Side-chain changes in a nanobody against a tRNA-binding domain

The starting design is a 123-residue nanobody that sets all three CDR loops against a surface made largely of loops and strands. Its target is the tRNA-binding domain of methionine–tRNA ligase from Halalkalibacterium halodurans. All structures and binding effects here come from a computer model, not from measurement.

Target sequence: DFSKVELRIAEVIDAEPVKKADRLLKIQLDLGYEKRQVVSGIAKYYSPSDLIGKKVICVTNLKPVKLRGELSQGMILAGSEGDQLRLATVDGALPNGSLVK

Starting nanobody: QVQLQESGGGLVQPGGSLRLSCAASGFTFRLYYMYWVRQAPEKGLEWVSTIFPFEDLTYYKDSVKGRFTVSRDNAKNTLYLQMNSLKPEDAAQYYCAKPDEVAEIDSTEGLSRGQGTQVTVSS

In silico complex, binder last:
């Protein structure tokens, strides 16, 4: 029962650029049991409108941090290759908050 | 009781390398962003690097980017700083730090530090 990183499905319900940080987006995630903000360095690859409604995989048990003054309560996973980045997701429908193993 | 113990400092010539280690205990290490900060004589604390809980995401002060690499081993509760191509301006006491509650990613405030380890760079 050693606690490990906890991963859950979340839905992006809003996203905005972070003021004076052109690579950061502040993203509102719906985890089903709660909503939370994460800050992610994906602005080069995704516009806010590209993100709304997407299912992402969120690390939910990190201690929070501030990036350019914005509270981040987690991390969303992505794959990258060269100058490409794509958000990690699931290949089918699962409720928000579902555990990822 | 949070404990952070840095080691690995020493004297090195310009262009040389050192690897710092920090043993951590008294908190759930793998869930915390971890920081390296440093202090040169007659200067305030200066942020050096921050690593996310999952070793792959790192932030660096511009003047050390490309030369320093922060890493962590969550199984051993240990934070590392590999310092290559050392310059006289890098000479300082280096501290491993964890946030008290919430800190800015590149902050020197709101952190708990160890005792530090001295890095000296001279010809």
């Amino acid at each position: 029962d050693f606690s490990k990183v906890e991963l859950r499905i979340a839905e992006v319900i809003d996203a905005e650029p972070v003021k004076k940080a052109d690579r950061l987006l502040k993203i509102q995630l719906d985890l089903g049991y709660e909503k939370r903000q994460v800050v992610s360095g994906i602005a080069k690859y995704y516009s806010p409108s590209d993100l709304i409604g997407k299912k992402v995989i969120c690390v939910t048990n990190l201690k929070p941090v501030k990036l350019r003054g914005e509270l981040s309560q987690g991390m969303i996973l992505a794959g990258s290759e060269g100058d490409q980045l794509r958000l990690a997701t699931v290949d089918g429908a699962l409720p928000n908050g579902s555990l990822v193993k | 009781q949070v404990q952070l113990q840095e080691s690995g400092g020493g004297l090195v010539q310009p262009g040389g390398s050192l690897r710092l280690s920090c043993a951590a205990s008294g908190f759930t290490f793998r869930l915390y962003y971890m920081y390296w900060v440093r202090q040169a004589p007659e200067k305030g604390l200066e942020w050096v690097s921050t690593i996310f809980p999952f070793e792959d995401l790192t932030y660096y002060k511009d003047s050390v980017k490309g030369r320093f690499t922060v890493s962590r081993d969550n199984a051993k509760n240990t934070l590392y700083l590999q310092m290559n191509s050392l310059k006289p301006e890098d000479a300082a006491q280096y501290y491993c730090a964890k946030p008290d509650e919430v800190a800015e990613i590149d902050s020197t405030e709101g952190l708990s530090r160890g005792q530090g380890t001295q890095v000296t760079v001279s010809s």

Numbering runs sequentially along each chain rather than by an antibody scheme, and residues are the nanobody's unless marked as the target's. In CDR1, L31 lies against target N61 and forms a backbone hydrogen bond with target K63, while Y32 and Y33 touch target K63 and V65, respectively. In CDR2, F52, P53 and F54 cover a hydrophobic patch of target V5, V59, L62 and M75. In CDR3, V102 rests on target P64, V65, K66 and L71, and A103 and I105 pair with the backbone of target K66. E104 hydrogen-bonds to the backbone of target R68 and G69.

The first candidate, R30L/E101L, improves predicted binding. In CDR1, R30 only grazes the target's N-terminal segment, whereas leucine settles against target D1 and V5. Position 101 in CDR3 hardly reaches target P64 either way, and Y59 in CDR2 picks up target L67. Better nonpolar packing at 30 is a plausible cause, though the changes are not tested separately. This becomes the current lead, on which candidates are built until one surpasses it.

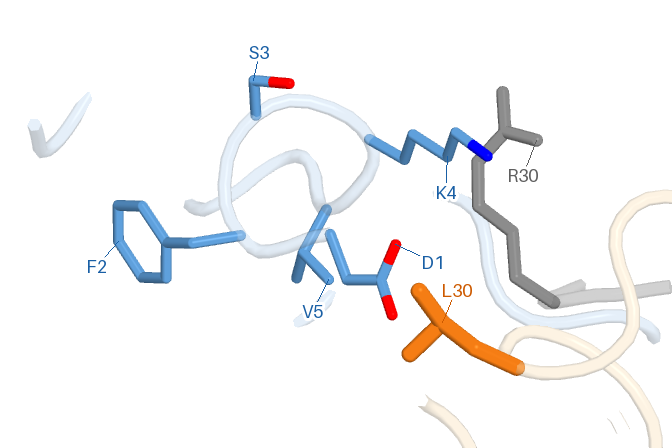
R30L beside target D1, K4 and V5, with the old side chain gray, the new one orange and target residues blue. These views use one predicted model apiece and draw its polar contacts as dashes; some don't hold up in repeat predictions, and the text doesn't count them.

With Y32W/Y59F/A103V, predicted affinity is lower than the current lead's. The new rings at 32 and 59 still meet target K63 and L67, and V103 keeps the backbone bond. P53 gains target M75, but V102 loses target L71 and I105 loses target V65, suggesting a less snug CDR3.

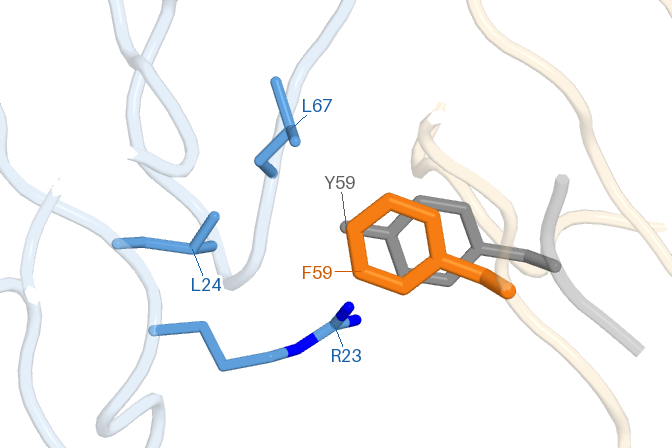
Y59F with target R23, L24 and L67.

The pair Y32W/A103V also reduces predicted binding. Both positions keep their partners, and the same CDR3 contacts disappear, so the setback does not require Y59F.

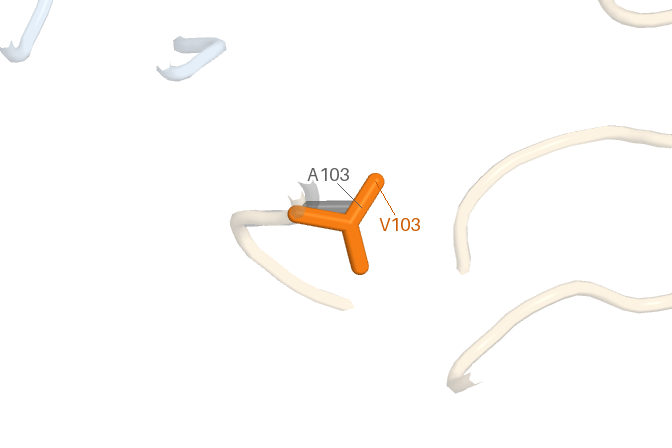
A103V, with no target residue near enough to draw.

Y32W/Y59F is less likely to bind, by the model. E55 in CDR2 gains target M75, while F54 loses target V5 and V102 loses target L71. Y32W is common to these three setbacks, so its larger ring may fit poorly in this background, although it is never tested alone.

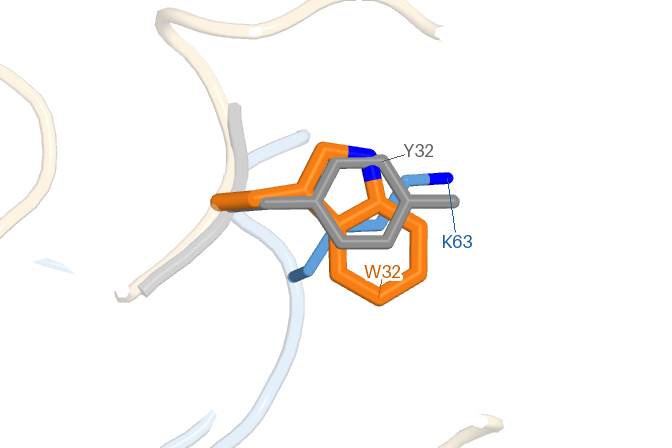
Y32W next to target K63.

E104D/D106Y, in CDR3, sharply reduces predicted binding. Aspartate is a methylene shorter than glutamate, and the hydrogen bonds to target R68 and G69 vanish. Tyrosine at 106 lies against target R68 but cannot reproduce the salt bridge that D106 makes with it. Either loss could be responsible.

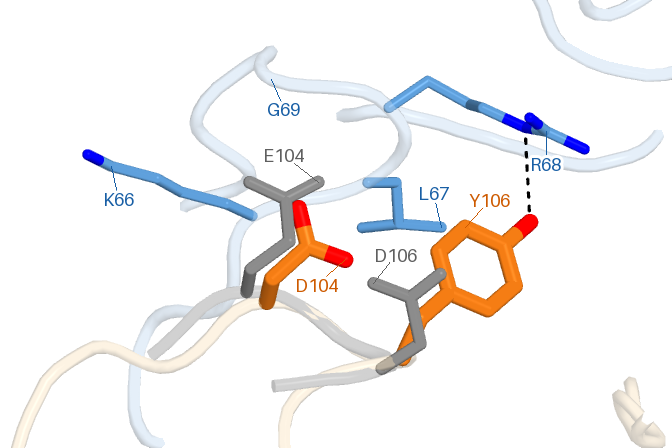
E104D/D106Y with target K66, L67, R68 and G69.

For Y32W/F52S/A103V, predicted affinity is higher. Since Y32W/A103V falls short on the same lead, F52S makes the difference in this combination. The contacts do not explain why: neither the lead's F52 nor the new serine touches the target consistently, and F54 actually loses target V5, V59 and L62. A small residue may relieve crowding among the binder's loops. All three changes enter the current lead.

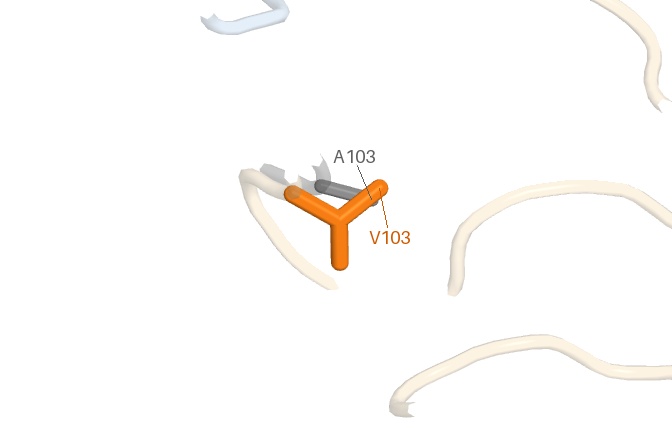
A103V, shown without target residues because none lies close.

L101A/V102E lowers predicted affinity. Position 101 stays peripheral, but glutamate at 102 gives up valine's contacts with target V65 and K66, touching only target P64 and L71. A charged group probably suits this largely nonpolar spot poorly, though L101A may contribute.

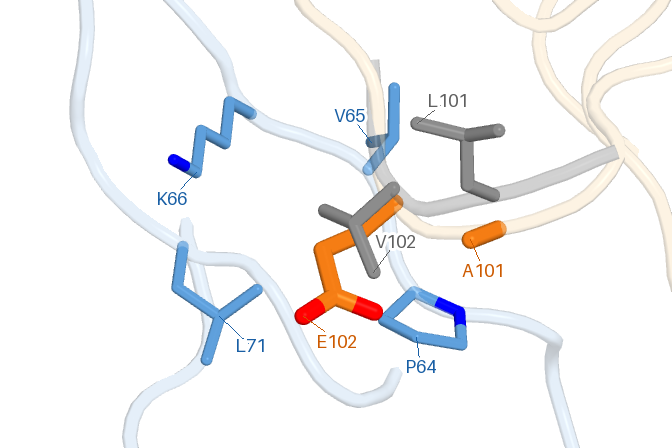
L101A/V102E with target P64, V65, K66 and L71.

The candidate L31I/Y33L/F54Y is far less likely to bind, by the model. In the current lead, these positions touch target N61, L62, K63, V65 and M75. Afterward the model cannot place the nanobody reliably, so there are no new contacts to interpret and no single change to blame.

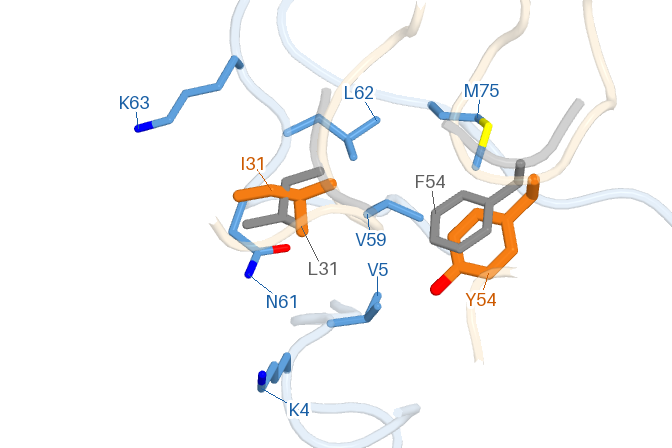
L31I and F54Y with target residues including V5, N61, L62, K63 and M75.

Predicted binding is greatly reduced by L31T/D56P. Threonine preserves the backbone bond to target K63 but lacks leucine's packing against target N61 and L62. In CDR2, proline drops the contact D56 makes with target M75 and may also constrain the loop. F54 regains target V5 and V59, evidently without compensating.

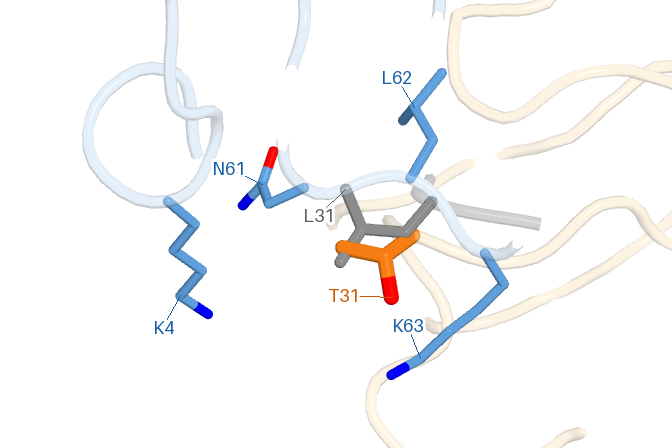
L31T with target K4, N61, L62 and K63.

Y33F/S52L/E104D gives much lower predicted affinity. F33 still touches target V65, L52 reaches target M75, and F54 recovers target V5 and V59. However, D104 again lacks the bonds to target R68 and G69, and L31 loses its backbone bond to target K63. The missing hydrogen bonds seem to outweigh the added packing, and renewed bulk at 52 may also hurt.

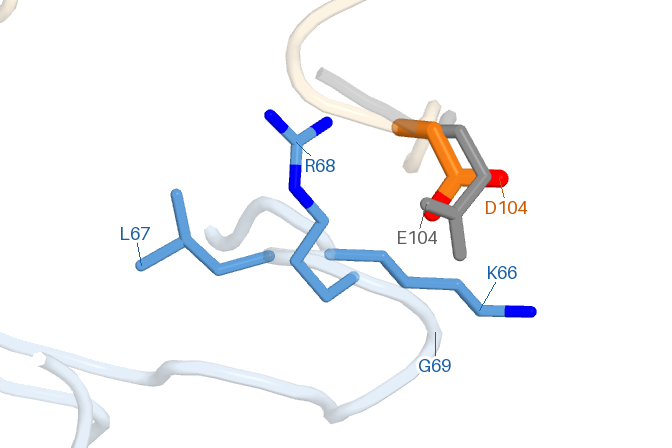
E104D beside target K66 through G69.

V103G alone reduces predicted binding. The backbone bond to target K66 survives, so the contacts offer no explanation. Glycine's flexibility may make this stretch of CDR3 costlier to hold against the target strand.

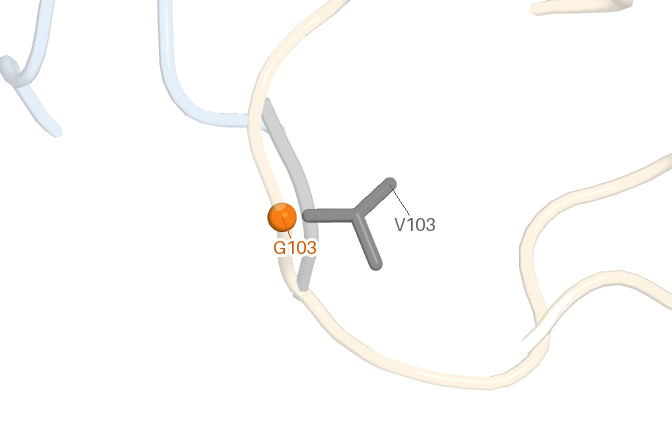
V103G, with no target residue within drawing range.

After Y33N, predicted binding is essentially unchanged. Asparagine touches target V65 as tyrosine does, and I105 gains a contact there too. The aromatic ring appears dispensable, but the current lead keeps Y33.

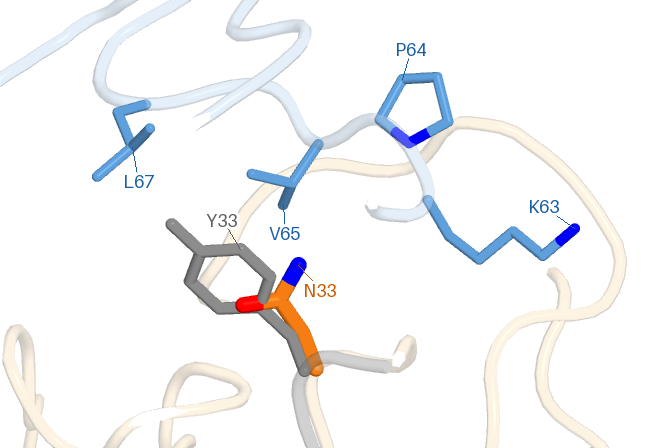
Y33N with target K63, P64, V65 and L67.

W32Y/F54L makes the nanobody much less likely to bind, by the model. Position 32 still meets target K63 and position 54 target M75, leaving the drop unexplained by contacts. Leucine may cover the hydrophobic patch less well than a flat ring, or tryptophan may be useful now that 52 is serine.

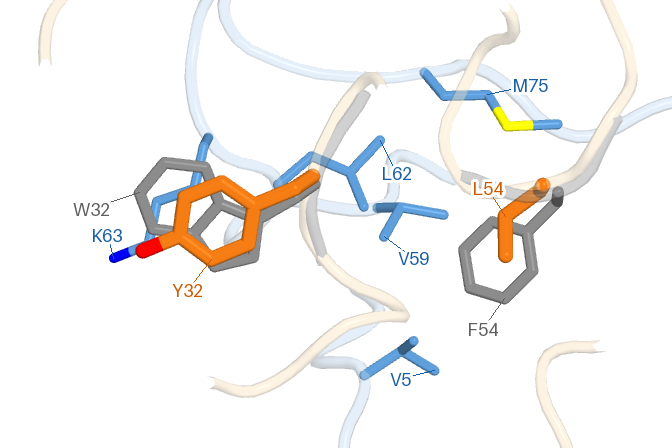
W32Y/F54L with target V5, V59, L62, K63 and M75.

L30I/I105R leaves predicted affinity about the same and is not adopted. Isoleucine at 30 trades target D1 and K4 for target V5. Arginine at 105 keeps the backbone bond and adds packing against target L67 and R68, but brings its positive charge close to that of target R68. Gains and penalties may cancel.

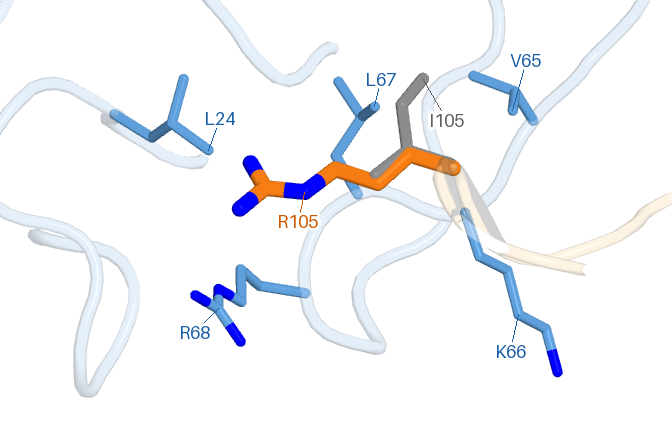
I105R with target L24, V65, K66, L67 and R68.

With L30F, predicted binding is reduced. Phenylalanine touches target K4 and V5, where leucine touches target D1 and K4. This N-terminal site seems to suit a medium aliphatic side chain better than a bulky ring.

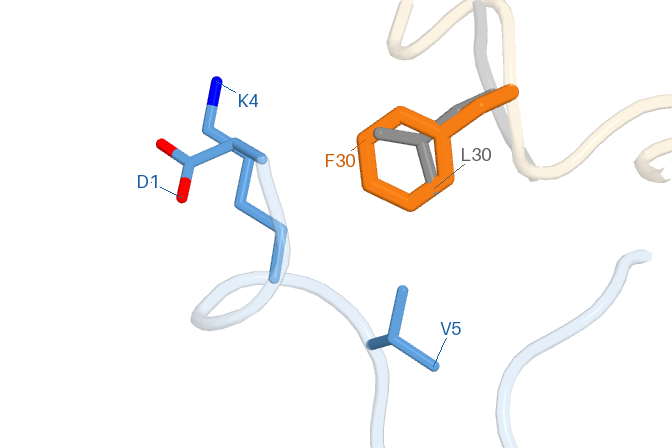
L30F with target D1, K4 and V5.

Y59F on its own improves predicted binding and joins the current lead. Both rings rest on target L67, so the gain involves no new partner. Removing the hydroxyl may suit that nonpolar neighbor. The earlier candidates containing Y59F also introduce Y32W while F52 is present, which shows how a useful change can go unnoticed in a combination or a different background.

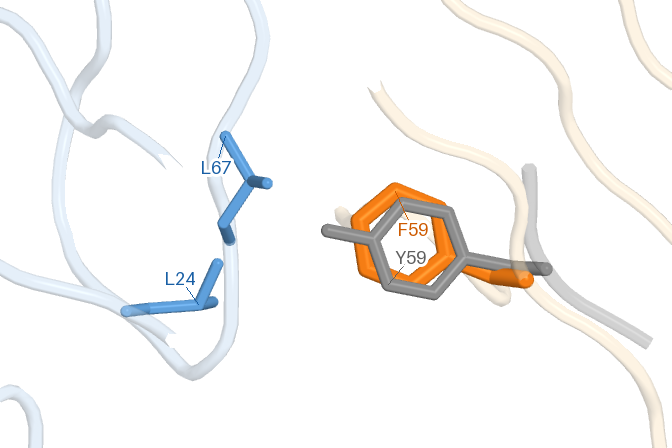
Y59F beside target L24 and L67.

The best design overall carries R30L/Y32W/F52S/Y59F/E101L/A103V. Its predicted binding is greatly improved over the start, and the model is confident of its interface.

Final nanobody: QVQLQESGGGLVQPGGSLRLSCAASGFTFLLWYMYWVRQAPEKGLEWVSTISPFEDLTFYKDSVKGRFTVSRDNAKNTLYLQMNSLKPEDAAQYYCAKPDLVVEIDSTEGLSRGQGTQVTVSS

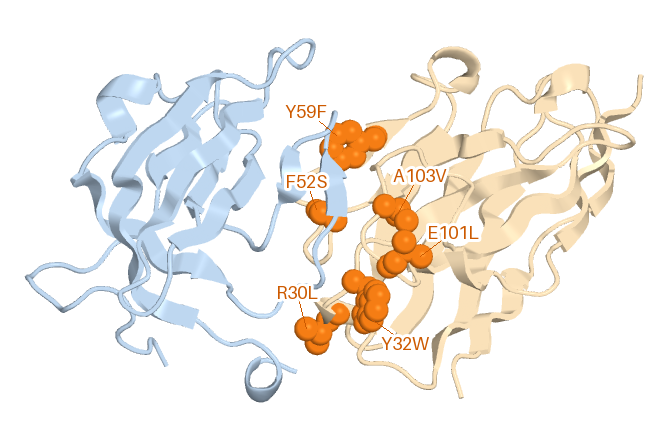
The whole final complex, with the target pale blue, the nanobody pale orange and side chains that differ from the start as orange spheres.

The predictions favor a binder that hydrogen-bonds to the target's exposed backbone: L31 to target K63, positions 103 and 105 to target K66, and a glutamate at 104 long enough to reach target R68 and G69. Around these bonds they favor nonpolar packing, with leucine at 30 by the target's N-terminus, L31 on target N61, F54 on target V5, L62 and M75, F59 on target L67, and V102 on target P64 through K66. They also favor a small serine at 52 alongside W32, while position 33 tolerates asparagine.

Single changes argue against phenylalanine at 30 and glycine at 103. Combined changes, where blame is less certain, argue against shortening E104, removing the D106 salt bridge, placing glutamate at 102 or proline at 56, and replacing L31 or F54. Extra contacts alone are a poor guide to predicted affinity here, especially when hydrogen bonds to the target's backbone are lost.